Designing a minibinder against an Aquimarina DUF4375 protein

Exposed hydrophobic side chains invite burial, but when lysines lie among them, a partner must cover the nonpolar surface without stranding charges away from water. This was the problem posed by a site on a DUF4375 domain-containing protein from Aquimarina, approached here with a helical minibinder of 87 residues. Every structure and verdict below came from computation, and no affinity was measured.

Target sequence: MRVFGSLLLMIMIMTHNLYAQDMEAIREGFKNASSSELKSDSFLELTERAYQETKTPLMQGYYGVALAVNASFANNIFSKIGDFNKGKKQIDKAISKAKDNIELRMIRLSVQANAPKIAGYYKNIDEDKSFLLSHIDKVEDKELKQFIKGFMENTDVF

Starting binder: EKYTKENLRKFYKYLKENFKDMGLEELGRDTLEEYRRYKRLLKEAGGKNPFYKRAVEFYKEALELMIGLLEQYYPEYDTEEYKREVQ

The two are predicted to dock like this:
């Protein structure tokens, strides 16, 4: 009877599946992060951990949008703008590493389209809008395509 | 108060670095228009939408900041419309 081998295989399967589940949680967190400070804090914690563990441009972008959203709950306008700039820097760095990533372009557009102009982050709206429009039909990942289409349907710039 | 000359100076430097094509007057006008818009949206939502409520609070603070900046750096500019709006 090989009970020990089956247990090790189950442990390895469980650890591999945690990363895939993280993407679903991250995209849901993104949709809901601005609805309350609690959800914003949870999304920031999730994305910071995901970025530290993976070091990928995509997770850097999600960490950046989490910082930007969380800034809206800071105590005063100076702290809000300062904390927002931390998010802006992470998003711009992520895109500089992966310019063709449509999910990163959606992230930057989401932040720039919803940020107040006094926060100084609005210069790429037309660029990222055009990128999404010209590339969305080429996305082969059905879940990603539907996620980005949902964003486009709920964003006033389209 | 919370808009000291030093805080305004630091923020003015930030604005100049990030708004090369938009002057302080234009940014102030935009801030006033957004404040009015979110007040209208909140009223139309029965005063209960938490996102609109946070936006109204932010833009009120932003407009107070813009009044401080305009008075410090553009003293000839008439800020009475802005002041009436935040009162």
């Amino acid at each position: 009877m090989r009970v020990f081998g089956s247990l090790l295989l189950m442990i390895m399967i469980m650890t591999h599946n945690l990363y895939a589940q993280d993407m679903e949680a991250i995209r849901e967190g993104f949709k809901n992060a601005s609805s309350s400070e609690l959800k914003s804090d949870s999304f920031l914690e999730l994305t910071e951990r995901a970025y530290q563990e993976t070091k990928t441009p995509l997770m850097q972008g999600y960490y950046g949008v989490a910082l930007a959203v969380n800034a809206s709950f800071a105590n005063n306008i100076f702290s809000k703008i300062g904390d927002f700039n931390k998010g802006k820097k992470q998003i711009d760095k992520a895109i500089s590493k992966a310019k063709d990533n449509i999910e990163l372009r959606m992230i930057r557009l989401s932040v720039q389209a919803n940020a107040p102009k006094i926060a100084g982050y609005y210069k790429n709206i037309d660029e990222d809008k055009s990128f999404l429009l010209s590339h969305i039909d080429k996305v082969e990942d059905k879940e990603l395509k539907q996620f980005i289409k949902g964003f486009m349907e709920n964003t006033d710039v389209f | 108060e919370k808009y000291t000359k030093e805080n305004l100076r630091k923020f003015y430097k930030y604005l100049k670095e990030n708004f090369k094509d938009m002057g302080l007057e234009e940014l102030g006008r935009d801030t006033l228009e957004e404040y009015r818009r979110y007040k209208r949206l909140l009223k139309e939502a029965g005063g209960k939408n938490p996102f609109y409520k946070r936006a109204v609070e932010f833009y009120k603070e932003a407009l107070e900041l813009m009044i401080g900046l305009l008075e410090q750096y553009y003293p000839e500019y008439d800020t009475e419309e802005y002041k009436r709006e935040v009162q």

In the starting model, the binder's first helix lay against the target's Phe78 and Ile81, the following loop and second helix met Lys117 and Ile118, and the third helix covered Ile77 and Pro116. Each round altered the running best, initially this design, and was compared with it. Substituted residues always belong to the binder.

Round 1. With isoleucine in place of Thr31, predicted binding was much weaker. The threonine, in the second helix, had made no lasting contact with the target, and the variant could not be placed reliably, so the contacts offered no explanation.

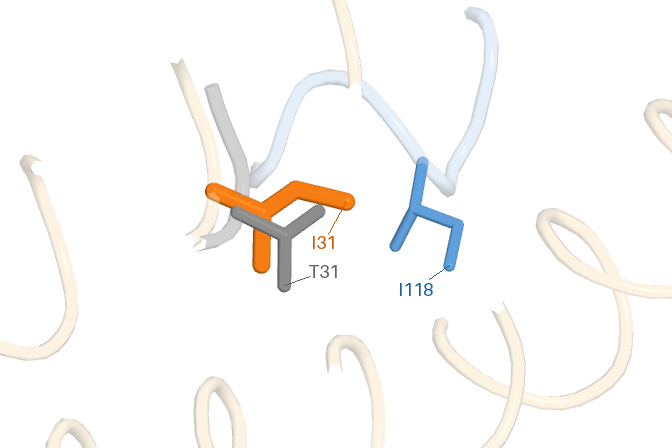
Isoleucine in place of Thr31 near the target's Ile118, overlaid on the earlier pose, with the old side chain gray, the new one orange and the target blue. These views use one predicted model apiece and draw its polar contacts as dashes; the description keeps to bonds found in a majority of the models.

Round 2. Proline in place of Lys20 weakened predicted binding. Neither residue held a contact from this loop position. Proline restricts the backbone and may have disturbed neighboring residues, but that remained an inference.

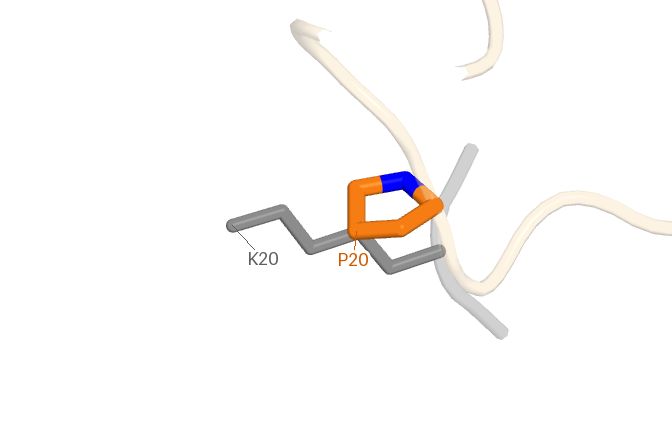
Proline in place of Lys20, with no target residue close enough to draw.

Round 3. Isoleucine replaced Tyr14, tryptophan replaced Met22 and methionine replaced Phe58, and predicted binding became far weaker. Tyr14 had touched the target's Ile81 and Asn85 and hydrogen-bonded to the Ala119 backbone. Met22 had met Lys117, while Phe58 had spanned Ile77, Lys80, Pro116 and Ile118. No dependable pose emerged, and the loss could not be apportioned.

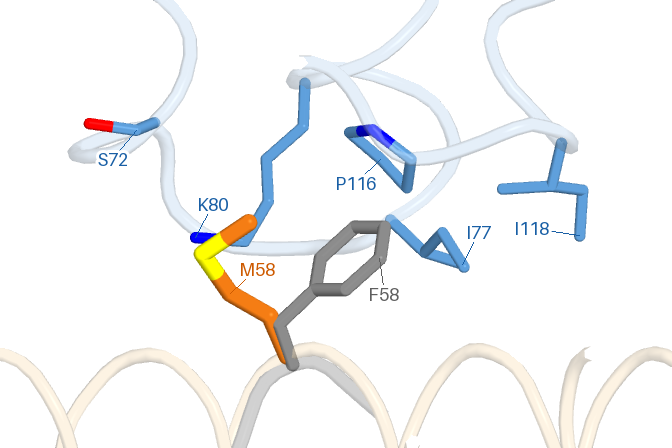
Methionine in place of Phe58, overlaid on the earlier pose beside the target's Ile77, Lys80, Pro116 and Ile118.

Round 4. Methionine in place of Phe11, phenylalanine in place of Tyr14 and valine in place of Phe19 gave much weaker predicted binding. Phe11 had rested on the target's Phe78, Ile81 and Ile118, and Phe19 on Lys117, Ile118, Gly120 and Tyr122. The variant, stripped of two rings and a hydroxyl, had no convincing placement.

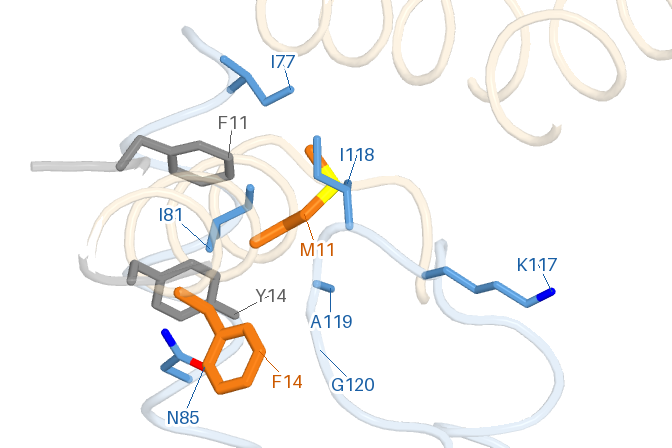
Phenylalanine at 14 and methionine at 11, overlaid on the earlier pose near the target's Ile81, Ile118 and Ala119.

Round 5. Phenylalanine in place of Tyr14, alone, also left predicted binding far weaker. The binding geometry became uncertain although only a hydroxyl was removed, suggesting that the starting design relied on the hydrogen bond to the target's Ala119 backbone.

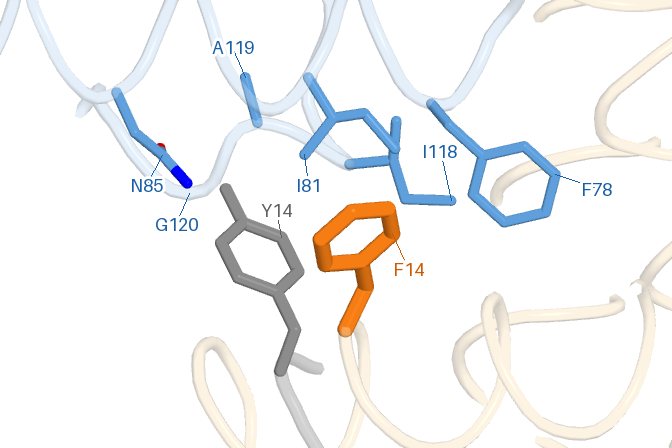
Phenylalanine in place of Tyr14 near the target's Ile81, Asn85 and Ala119.

Round 6. Valine in place of Phe19, by itself, sharply weakened predicted binding. Again no trustworthy pose was found. In this background, a short branched side chain probably could not replace the ring's coverage of the target's Lys117 to Tyr122 stretch.

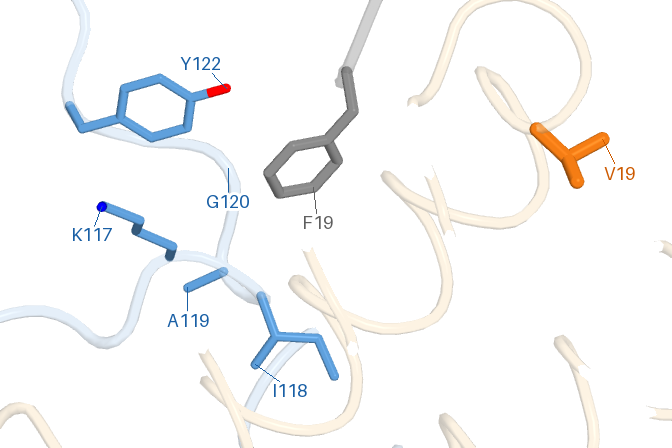
Valine in place of Phe19, overlaid on the earlier pose near the target's Lys117, Ile118 and Tyr122.

Round 7. With tryptophan in place of both Asn7 and Asn18, and valine in place of Phe58, predicted binding was much weaker. Asn7 had touched the target's Phe78, and Asn18 had hydrogen-bonded to Lys88. Added bulk or the loss of Phe58's broad packing could have been responsible, but the model was too uncertain to say.

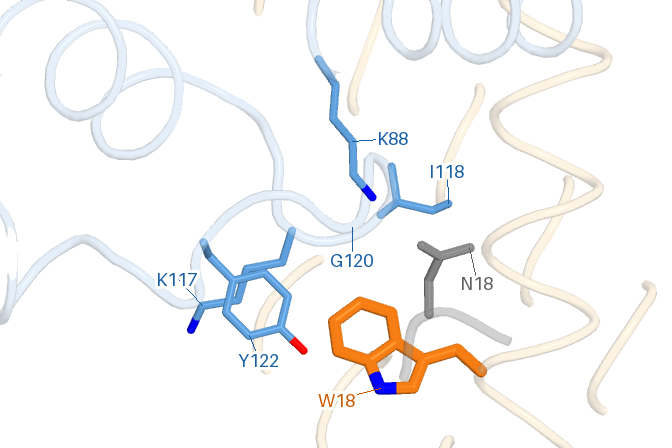
Tryptophan in place of Asn18, overlaid on the earlier pose near the target's Lys88 and Tyr122.

Round 8. Tryptophan replaced Asn7, valine replaced Phe11, and tyrosine replaced both Phe19 and Asp30, making predicted binding far weaker. The changes shrank a nonpolar contact and removed the carboxylate that had paired with the target's Lys117. Without a reliable complex, their effects were inseparable.

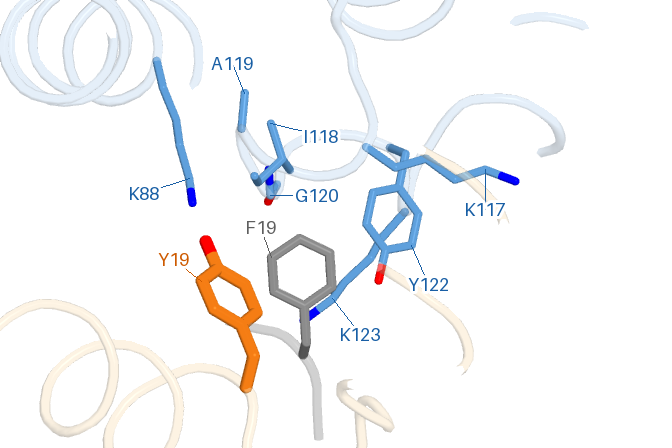
Tyrosine in place of Phe19, overlaid on the earlier pose near the target's Lys117, Ile118 and Tyr122.

Round 9. Glutamate in place of Asn7 made predicted binding stronger, and this variant became the running best. Both residues lay against the target's Phe78, so no new contact explained the gain. Glutamate suits a helix better than asparagine and may have steadied the first helix.

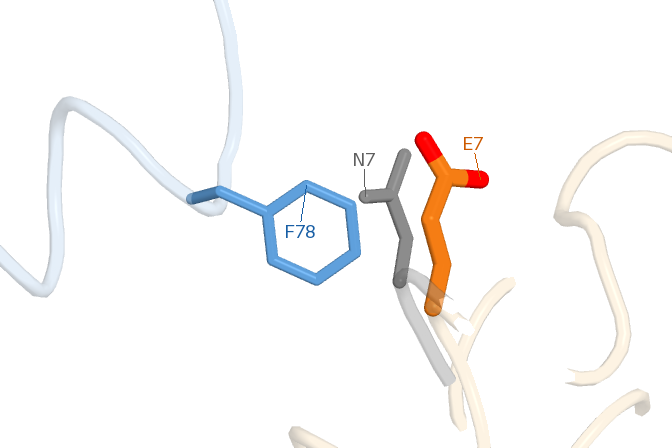
Glutamate in place of Asn7 beside the target's Phe78.

Round 10. Phenylalanine in place of Tyr14, leucine in place of Phe19 and isoleucine in place of Thr31 strengthened predicted binding, and all were kept. Phe14 retained the target's Ile81 and exchanged the Ala119 hydrogen bond for packing. Leu19 gave up Lys117 but held Ile118, Gly120 and Tyr122, while Ile31 reached Ile118.

Two of these substitutions had been very costly alone. Perhaps the nonpolar side chains fitted only as a set, or perhaps Glu7 made the interface more tolerant.

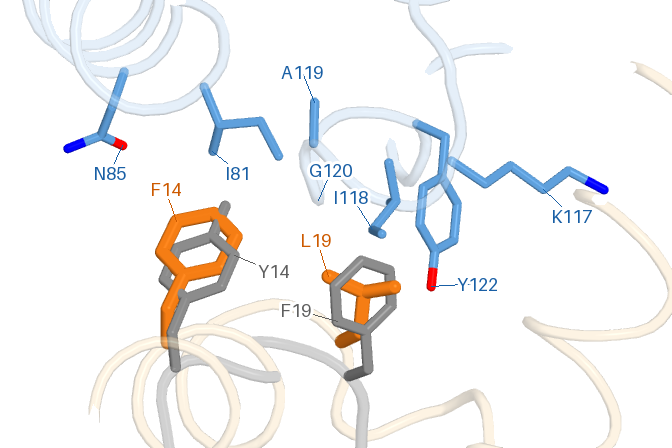
Leucine at 19 and phenylalanine at 14 near the target's Ile81, Ile118, Ala119 and Tyr122.

Round 11. Valine replaced Leu19, proline replaced Lys20 and isoleucine replaced Phe51; predicted binding was stronger, and the running best took all three. Val19 kept a narrower footprint, on the target's Tyr122, and Pro20 grazed Lys123. In the third helix, Ile51 settled against Ser34, which phenylalanine had only brushed. Val19 and Pro20 had each been unfavorable earlier, so their effects appeared to depend on their surroundings.

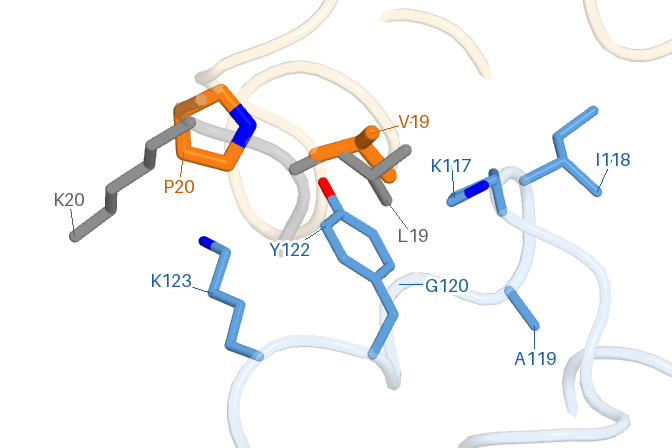
Valine at 19 and proline at 20 near the target's Ile118, Tyr122 and Lys123.

Round 12. Methionine in place of Phe11, isoleucine in place of Leu15, glutamate in place of Asp21 and asparagine in place of Gln72 yielded stronger predicted binding and a new running best. Met11 kept the target's Phe78 and Ile81 but released Ile118, which Ile15 touched as leucine had. Glu21 preserved its packing and hydrogen bond with Tyr122 and, being longer, added a salt bridge to Lys123. That bridge was a plausible contributor, though never tested alone. Binder position 72 stayed outside the interface.

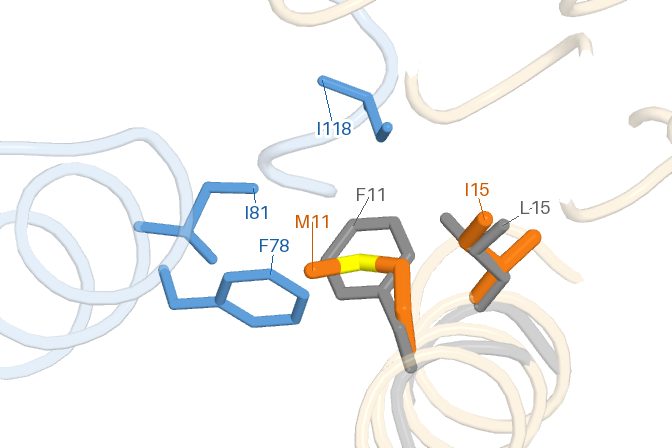
Methionine at 11 and isoleucine at 15 with the target's Phe78, Ile81 and Ile118.

Round 13. With glutamate in place of both Pro50 and Arg54, and phenylalanine in place of Tyr77, predicted binding was much weaker. Arg54 had hydrogen-bonded to the target's Ser34 backbone and Ser72 and lain against Phe73; glutamate merely skimmed Phe73. Position 50 lost a faint touch on Ser35, Ile51 left Ser34, and binder position 77 remained out of contact. Losing arginine's reach and hydrogen-bond donors was the likeliest cause.

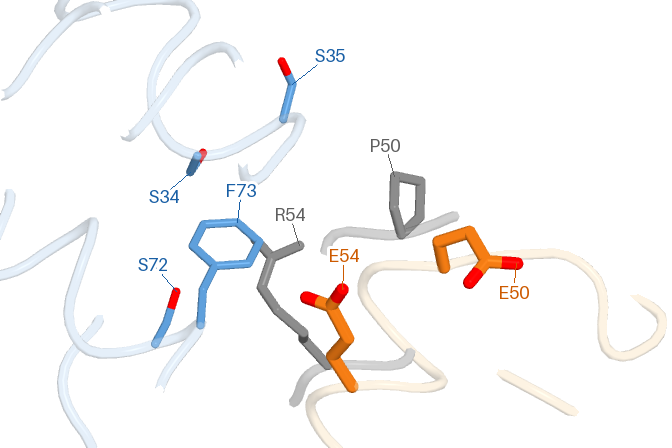
Glutamate at 54 and 50 near the target's Ser34, Ser35, Ser72 and Phe73.

Round 14. Valine replaced Phe14, lysine replaced Ile15, serine replaced Asp30 and aspartate replaced Leu65, leaving predicted binding far weaker. Ile15 and Leu65 had covered the target's Ile118 and Ile77, where charges would be costly to bury. Positions 14 and 30, previously against Ile81 and Lys117 respectively, also shrank. No credible pose remained to distinguish these effects.

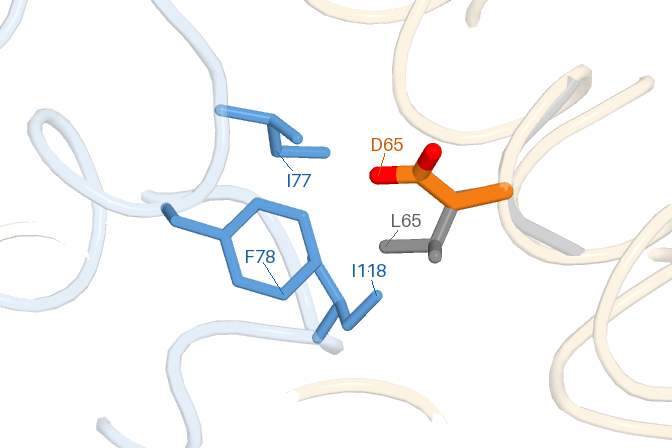
Aspartate in place of Leu65, overlaid on the earlier pose near the target's Ile77, Phe78 and Ile118.

Round 15. Histidine in place of Phe14, phenylalanine in place of Ile15 and lysine in place of Asp30 greatly weakened predicted binding. The binder adopted a different pose. His14 left the target's Ile81 and Ala119 to hydrogen-bond with Asp83, position 15 moved from Ile118 to Phe78 and Ile81, and position 30 from Lys117 to Ile118. Repulsion between Lys30 and Lys117 may have encouraged the shift.

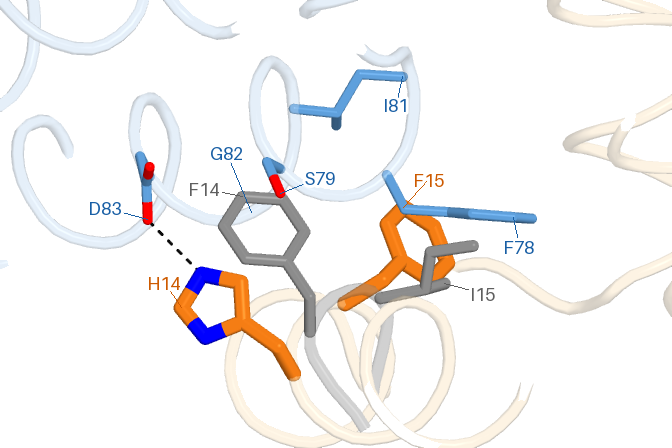
Histidine at 14 and phenylalanine at 15 near the target's Phe78, Ile81 and Asp83, with the old binder overlaid on the new pose.

Round 16. With tyrosine in place of Ile15, leucine in place of Val19 and glutamine in place of Glu21, predicted binding was far weaker. Tyr15 lost the target's Ile118, and neutral Gln21 held neither Tyr122 nor Lys123. The hydrogen bonds from Asn18 to Lys88 and Arg54 to Ser72 also disappeared. New contacts from Leu19 to Gly120 and Met11 to Ile118 apparently did not compensate.

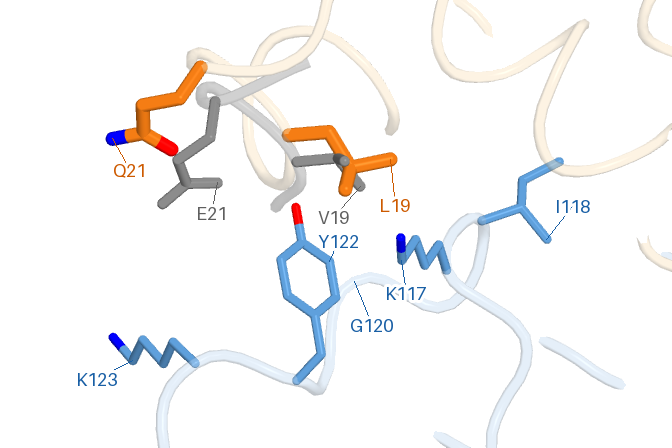
Leucine at 19 and glutamine at 21 near the target's Ile118, Tyr122 and Lys123.

Round 17. Glutamine replaced both Phe14 and Ile51, and tryptophan replaced Leu27, giving much weaker predicted binding. Gln14 kept the target's Ile81 but lost Ala119. Trp27 only brushed Ile118, whereas leucine had covered it and Lys117. Gln51 gained a hydrogen bond to Ser34 but lost Ser35. Elsewhere, Asn18 swung from Lys88 to Ile118 and Ala119, and Phe58 left Ile118 as Ile31 met it, suggesting that the central packing had been disturbed.

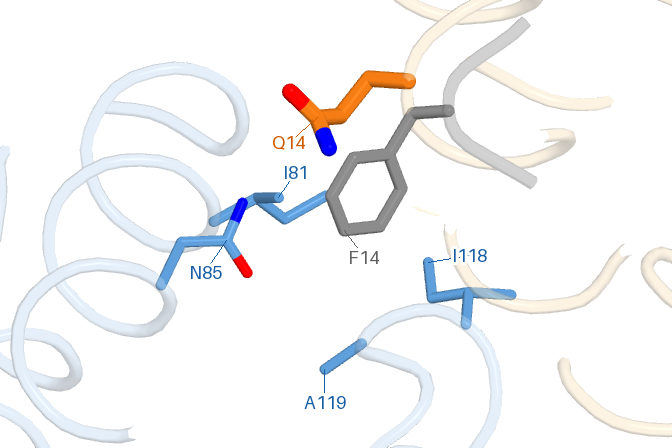
Glutamine in place of Phe14 near the target's Ile81, Ile118 and Ala119.

Round 18. Glutamate in place of Val19 weakened predicted binding. Valine had by now been touching the target's Ile118 and Tyr122. Glutamate gave up Ile118, hydrogen-bonded to Tyr122 and formed a salt bridge with Lys123, while Glu21 lost its hold on Tyr122. The neighboring carboxylates seemed to compete, so nonpolar packing was sacrificed for little polar gain.

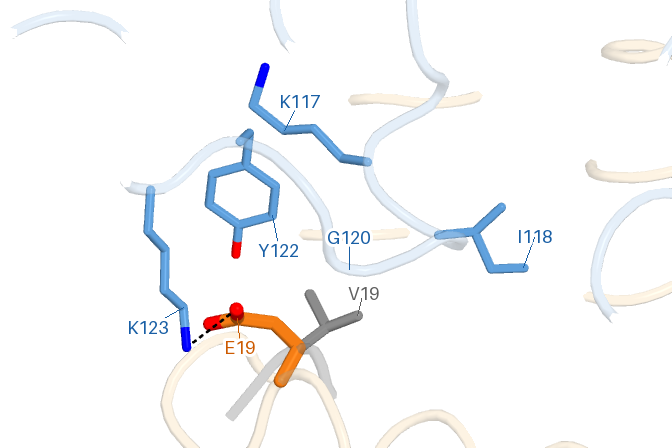
Glutamate in place of Val19 near the target's Ile118, Tyr122 and Lys123.

The best design overall came from round 12 and carried the substitutions of rounds 9 through 12. Its modelled interface was confident, and its predicted binding was far stronger than that of the starting binder.

Final binder: EKYTKEELRKMYKFIKENVPEMGLEELGRDILEEYRRYKRLLKEAGGKNPIYKRAVEFYKEALELMIGLLENYYPEYDTEEYKREVQ

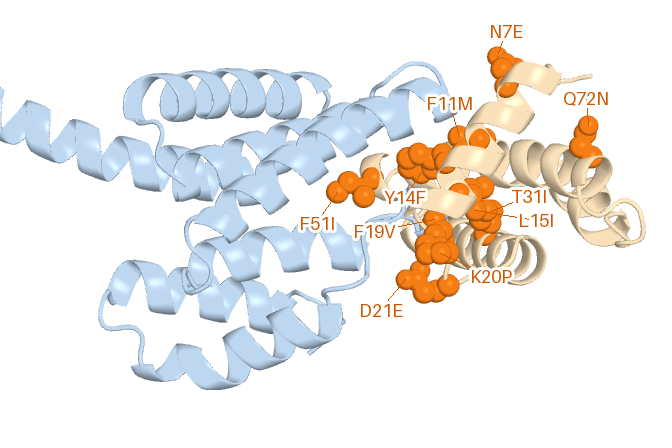
The final complex, with the target pale blue, the binder pale orange and side chains that differ from the start shown as orange spheres.

The predictions favored a nonpolar center over the target's Ile77, Phe78, Ile81 and Ile118. The binder supplied it with Met11, Phe14, Phe58 and Leu65, together with the aliphatic Ile15, Val19 and Leu27 around Ile118. At the rim, the favored design had Glu7 beside the target's Phe78, Asn18 at Lys88, Glu21 reaching Tyr122 and Lys123, Asp30 near Lys117, and Arg54 bridging Ser34 and Ser72.

The predictions disfavored a second carboxylate at binder position 19. Mostly on the evidence of combined substitutions, they also argued against charges in the center, polar residues at 14, large rings at 15 or 27, and giving up Glu21, Arg54 or Phe58. These preferences depended on context: several side chains that weakened predicted binding alone belonged to the best design once their neighbors had changed.